Our target is the flagellar protein FliS from Eubacteriales: MQSNAIFQYKQQSVSTMSRGEQLILLFDEVIKNLHHASLLMKQNDYTNSEKCTEKCKNIFQYLSSVLNFKYPISKELYDLYYFCNQQIIRSEIRRDPQLLDDLLPLVNEMRDTWVQAEKLVHMKK

We start from this 64-residue minibinder: MEKLTPEETKEKLKKEFFGGQTEERILEFYEAAVGFPENSAKYIKMFINGEITFEEFLELVAEN

Computed backbone of the complex, before any changes:
């Protein structure tokens, strides 16, 4: 029942996504899964928490792979993405949800930068 | 000085990324971050929704 309506909605959304919307969508997914992983760790549900953190690590791996290194500033982004992944890995090893909670403001600030950039792109071209 | 702690590393990276952000610098970061291939939008949504695995996603975006 729900699957057909959800499928049609998803197809419509995907066909219109810009590069900036793709970036923001991936960051929103990371934020959602970091928050969910932290809550699951606090409930001692480490198995389901790791499904969430695995998705976050995969997203950061992909984000690193699509960096355009003709821009020197890409090294700074790479280092930021790498740091985020290392903190996620440390959280998994230590079973420490505080590491995820402390990471969330940083990821949110990055996401906000991408929203701001999208606005600037529309204003300038 | 050998190695920064994780907290020291975070503060250094925040300063480098967020410090002195002008509109020009924000746009440069953005252009650096959006090296997505043309076909990626469809597959990103499928991966996020759990319709394909990460390995399948990587294969699909590589094929065009």

Its four helices cover a broad, mostly helical site. The first lies against target L80, F83 and L106, the second against target W114 and L120, and the remaining two around target Q22, K55 and Y62. Every structure and change in binding here is computed, with nothing measured at the bench.

## Mutant 1

The binder bearing Q21L, K45V and F54Y is predicted to engage the target more tightly than our starting design. Positions 21 and 45 keep their partners, while the new tyrosine in helix 4 adds hydrogen bonds to the backbone of target N58 and Y62. That may explain the gain, though we cannot separate the edits. All three carry forward as the current lead.

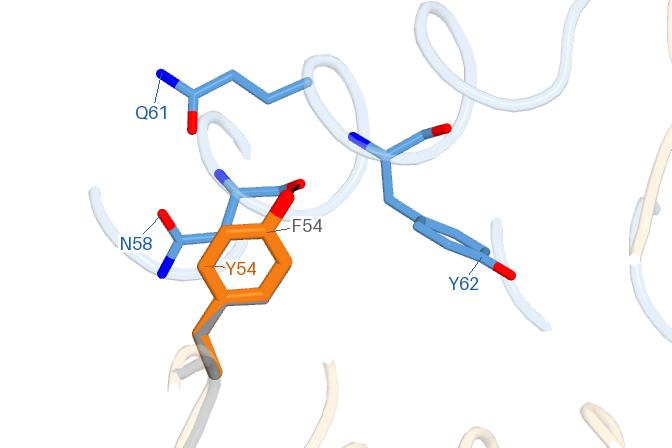
F54Y, old side chain gray and new orange, beside target N58, Q61 and Y62 in blue. Each close-up shows one of several predicted models, with close polar atoms joined by dashes; the discussion ignores those that don't recur across predictions.

## Mutant 2

The computed binding call for K10I, E28W, V34L and N49S is a loss. In the loop after helix 2, L34 still touches target R19 and L23 but lacks valine's backbone hydrogen bond to R19. Helix 1 also sheds contacts, perhaps outweighing those that I10 and W28 add.

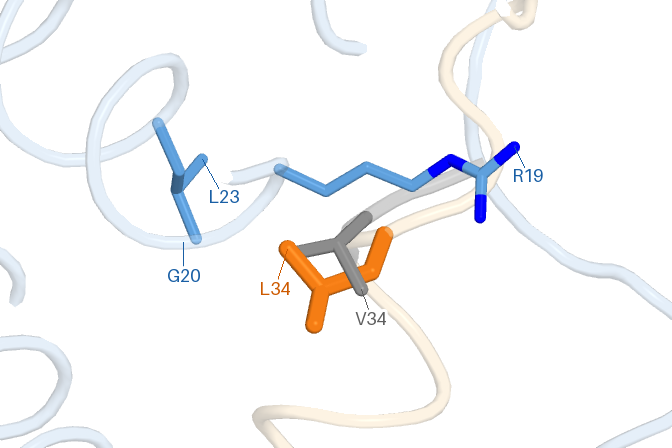
V34L beside target R19, G20 and L23.

## Mutant 3

Predicted binding after F17L, F36Q, A41L and Y54E is far worse than the current lead's. Binder F36 nestles among target L23, L26, Y62 and V66, a greasy patch that polar glutamine largely abandons. L17 falls short of target L77 and W114, and E54 loses the tyrosine's contacts. Removing three aromatic rings is the likely cost.

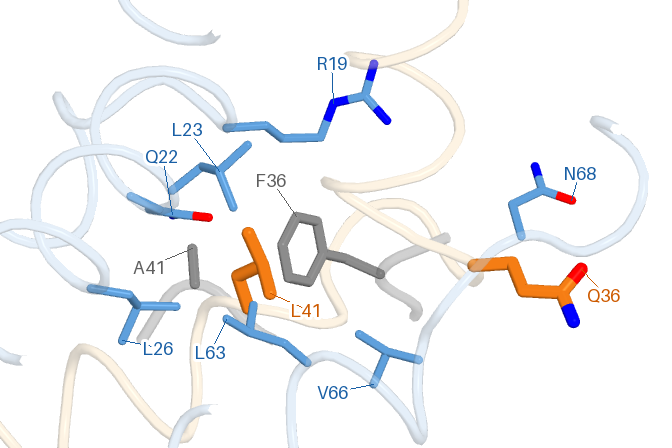
F36Q and A41L near target Q22, L23, L26 and V66, with the old binder overlaid on the new pose.

## Mutant 4

If we make I26V, G35Y and K42V, the current lead is expected to remain the better binder. V26 keeps isoleucine's partners, but Y35 loses a backbone hydrogen bond with target V66. Glycine may allow a loop shape that tyrosine resists.

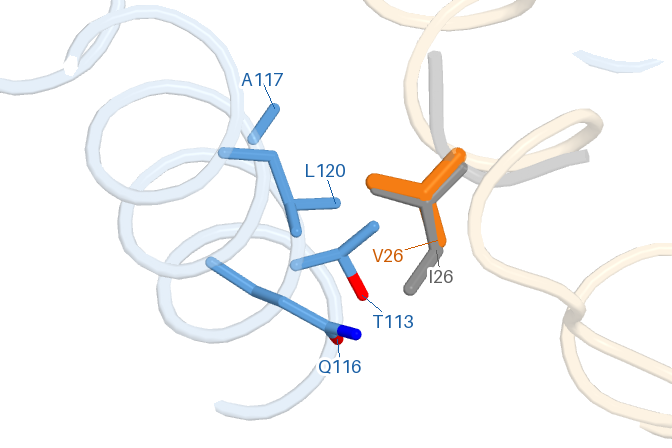
I26V against target T113, Q116, A117 and L120.

## Mutant 5

With K10H, L21F and L27N, the modelled binder holds far less tightly than the current lead. H10 leaves target F83 for the area around L106 and T113, suggesting that helix 1 sits differently. In helix 2, polar N27 gives up leucine's contact with target L120 and K124.

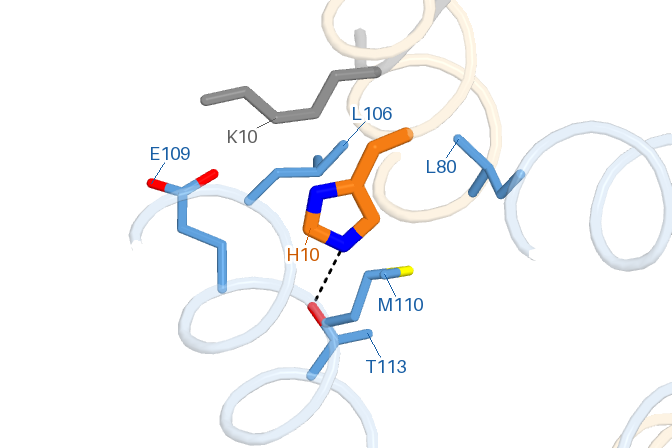
K10H near target L106, E109 and T113, with the old binder overlaid on the new pose.

## Mutant 6

For I26V and F57A, the prediction is a loss against the current lead. Again V26 keeps its neighbours, while A57 in helix 4 cannot reach target Y62. The missing ring is a plausible cause, although valine may also fit less snugly.

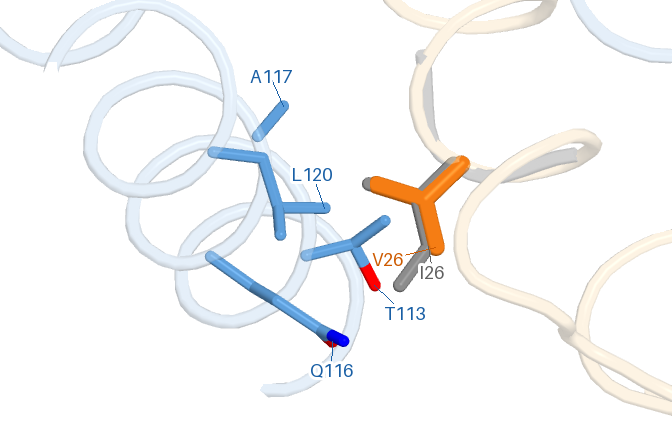
I26V facing target T113, Q116, A117 and L120.

## Mutant 7

After G19D, I48V and Y54K, computed binding is far worse than the current lead's. D19 has no lasting partner, and V48 preserves isoleucine's contacts. Suspicion falls on K54, which gains a salt bridge to the target's own E54 but forfeits the tyrosine's hydrogen bonds and its contact with target Y62.

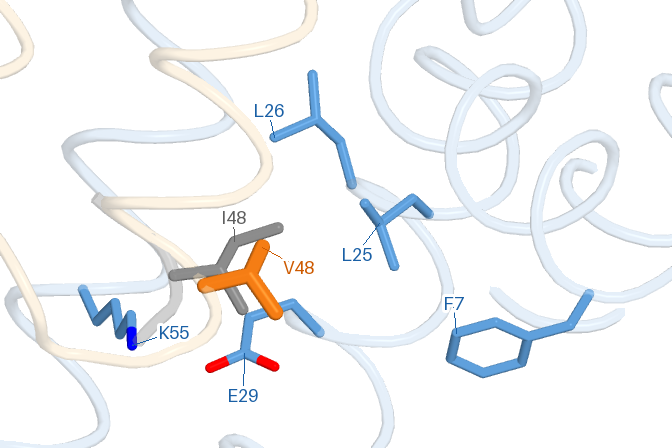
I48V among target L25, E29 and K55.

## Mutant 8

If E16D, E28L, A41K and V61P go ahead, the current lead is predicted to stay far superior. L28 and K41 actually broaden their contacts, but binder Y54 loses its hold on target Y62. Proline lacks a backbone hydrogen-bond donor, so P61 may disturb helix 4, which carries Y54.

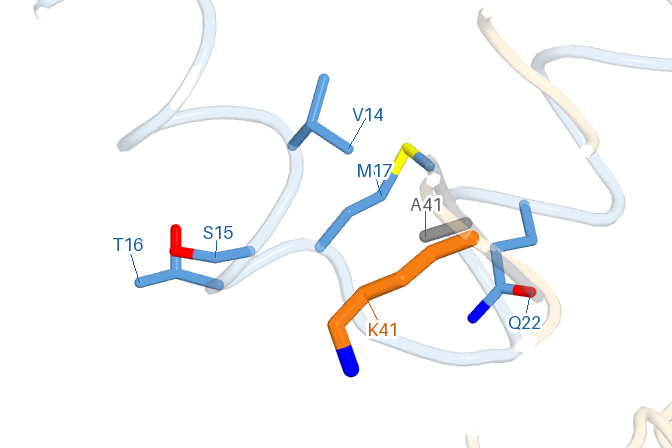
A41K beside target V14, S15, M17 and Q22.

## Mutant 9

The binder carrying F17V, G35I, S40H and Y54F is expected to grip far less tightly than the current lead. Small V17 no longer reaches target L77 or W114. The other edits remove hydrogen bonds to target V66, Q22, N58 and Y62, so the damage is probably shared.

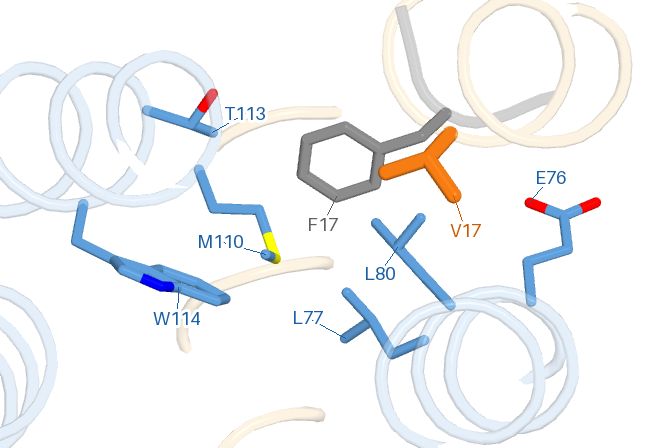
F17V near target E76, L77, L80 and W114.

## Mutant 10

The computed call for K10E, E16R, Y30F and F47Y is a gain in binding. F30 surrenders hydrogen bonds to target G20 and E118, but stays against W114 and adds L23, hydrophobic company that suits phenylalanine. In helix 3, Y47 gains hydrogen bonds to target K55 and N58. E10 still touches target F83, and R16 only grazes the surface. Either aromatic edit could be helping, and all four edits join the current lead.

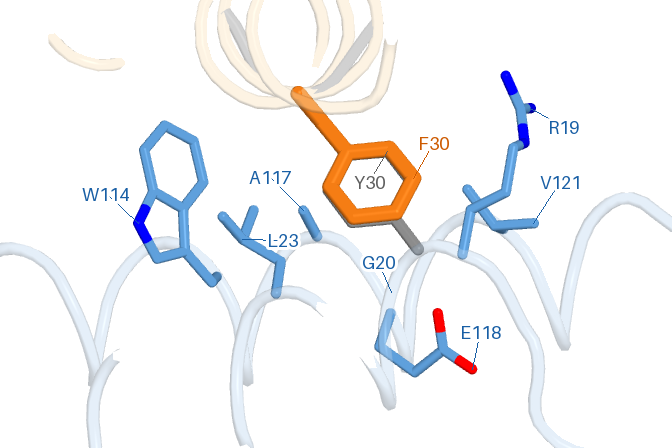
Y30F among target G20, L23, W114 and E118.

## Mutant 11

Predicted binding after F29A and V replacing I at position 48, I48V, is better than the current lead's. In helix 2, alanine keeps target I73 and W114 but lets go of E76 and L77, while V48 retains its partners. Binder K14 gains a salt bridge to target E109, so a smaller residue may let the helices resettle, but the contacts offer no clear explanation. We keep both edits.

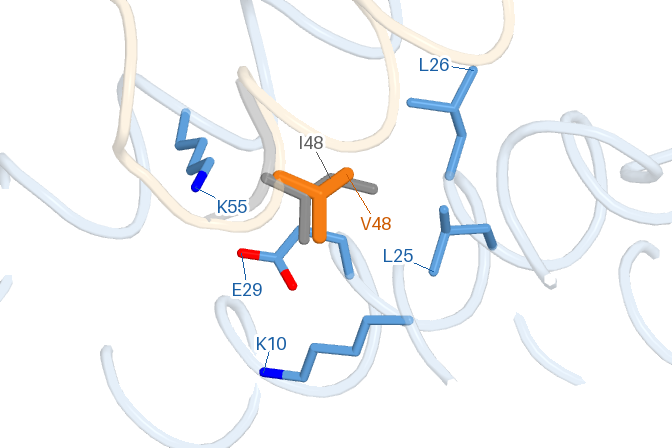
I48V beside target L25, E29 and K55.

## Mutant 12

If we introduce L27H, E31D and A33I, the current lead is expected to bind far better than the mutant. Shorter D31 loses a salt bridge to target R19, and H27 loses target V121. I33 keeps alanine's partners, target L23 and W114, but its branched side chain may crowd them.

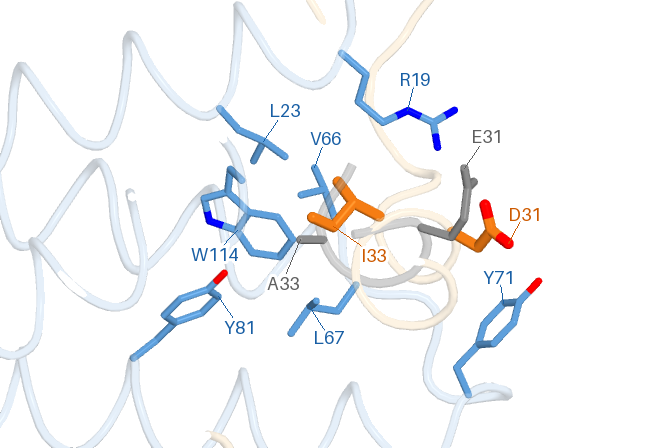
A33I and E31D near target R19, L23, Y71 and W114.

## Mutant 13

The binder bearing F30S and V34A is predicted to engage about as tightly as the current lead, which we retain. S30 keeps only target W114, and A34 loses target L23. The contacts do not explain why so much trimming is tolerated.

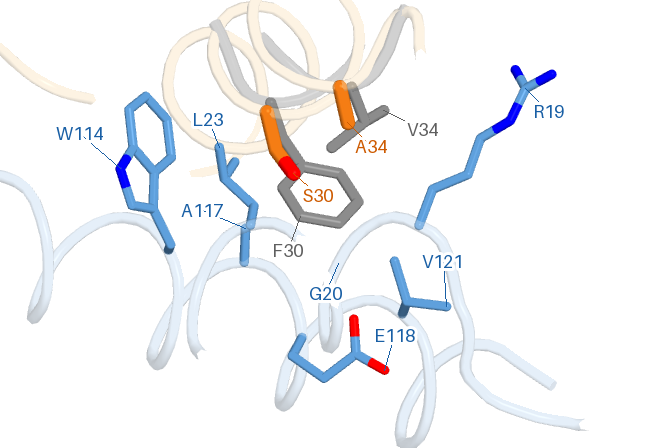
F30S and V34A near target R19, L23 and W114.

## Mutant 14

For F18I, I26K and A29Y, the binding prediction is a large loss. I18 loses target L106 and M110, and charged K26 loses target Q116, A117 and L120. Y29 adds a hydrogen bond to target E76, apparently too little to repay that hydrophobic contact.

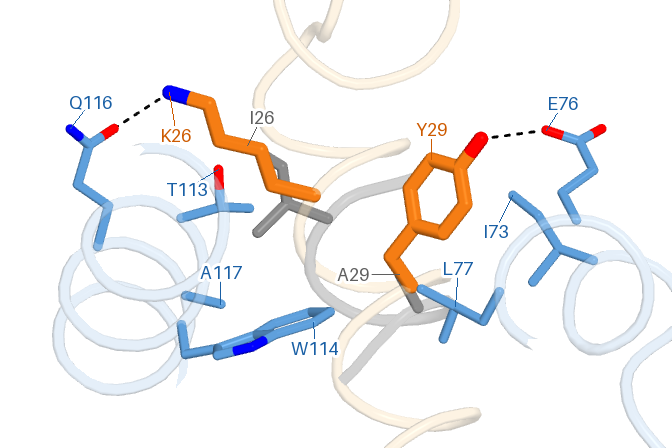
A29Y and I26K near target E76, T113 and W114.

## Mutant 15

After R16P, A29W, F30Y and I44Y, modelled binding is far worse than the current lead's. Proline in helix 1 removes arginine's salt bridge to target D79, and Y44 leaves target Q22 and L26 for N58, I59 and Y62. W29 and Y30 add contacts, but the binder as a whole shifts, perhaps from helix distortion and extra bulk.

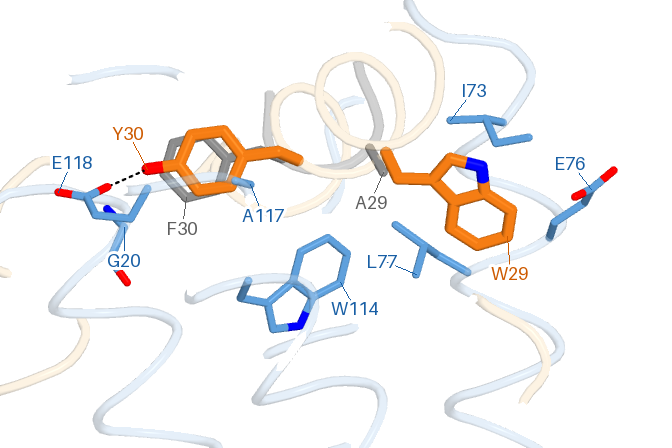
F30Y and A29W near target G20, L77, W114 and E118.

## Mutant 16

If L27D, A32L and V48H go ahead, the current lead is predicted to remain much the stronger binder. D27 trades hydrophobic contact for a salt bridge to target K124, L32 loses a backbone hydrogen bond with target N68, and H48 leaves target L25 and E29. Any of these could contribute.

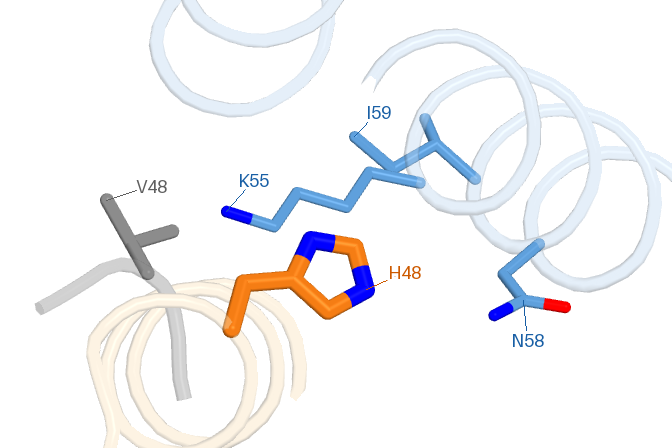
V48H near target K55, N58 and I59, with the old binder overlaid on the new pose.

## What the predictions favor

Our best design is mutant 11, predicted to bind far better than the start. It carries K10E, E16R, Q21L, F29A, Y30F, K45V, F47Y, I48V and F54Y: MEKLTPEETEEKLKKRFFGGLTEERILEAFEAAVGFPENSAKYIVMYVNGEITYEEFLELVAEN

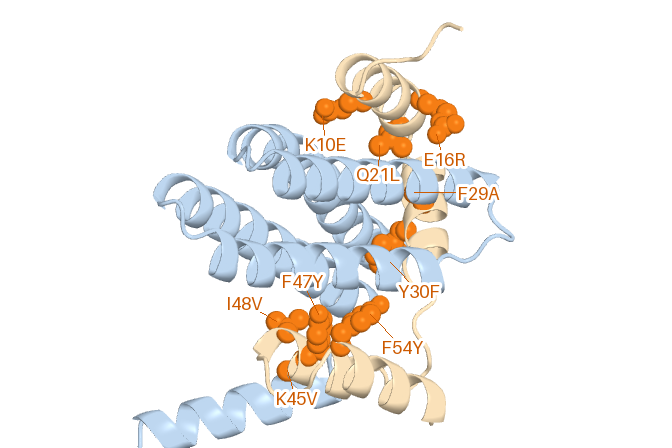
The final complex, target pale blue and binder pale orange, with side chains changed from the start as orange spheres.

So what does FliS want? Our edits come in groups, so each preference is an inference. The predictions favor hydrophobic side chains along the site: binder F17 by target L77 and L80, F18 by target L106 and M110, I26 and L27 by target L120, and F36 by target L23 and L26. Further along, they favor aliphatic residues at binder positions 44 and 48, and a ring at 57 against target Y62.

They also favor well-placed polar groups, with binder Y54 bonding to the target backbone, and R16 and E31 pairing with target D79 and R19. Small residues suit binder positions 29, 32, 33 and 35, while 30 and 34 tolerate shrinking together.

The predictions argue against prolines in the helices, bulk at those small positions, and charged or polar replacements for the hydrophobic anchors, even when a new salt bridge is on offer.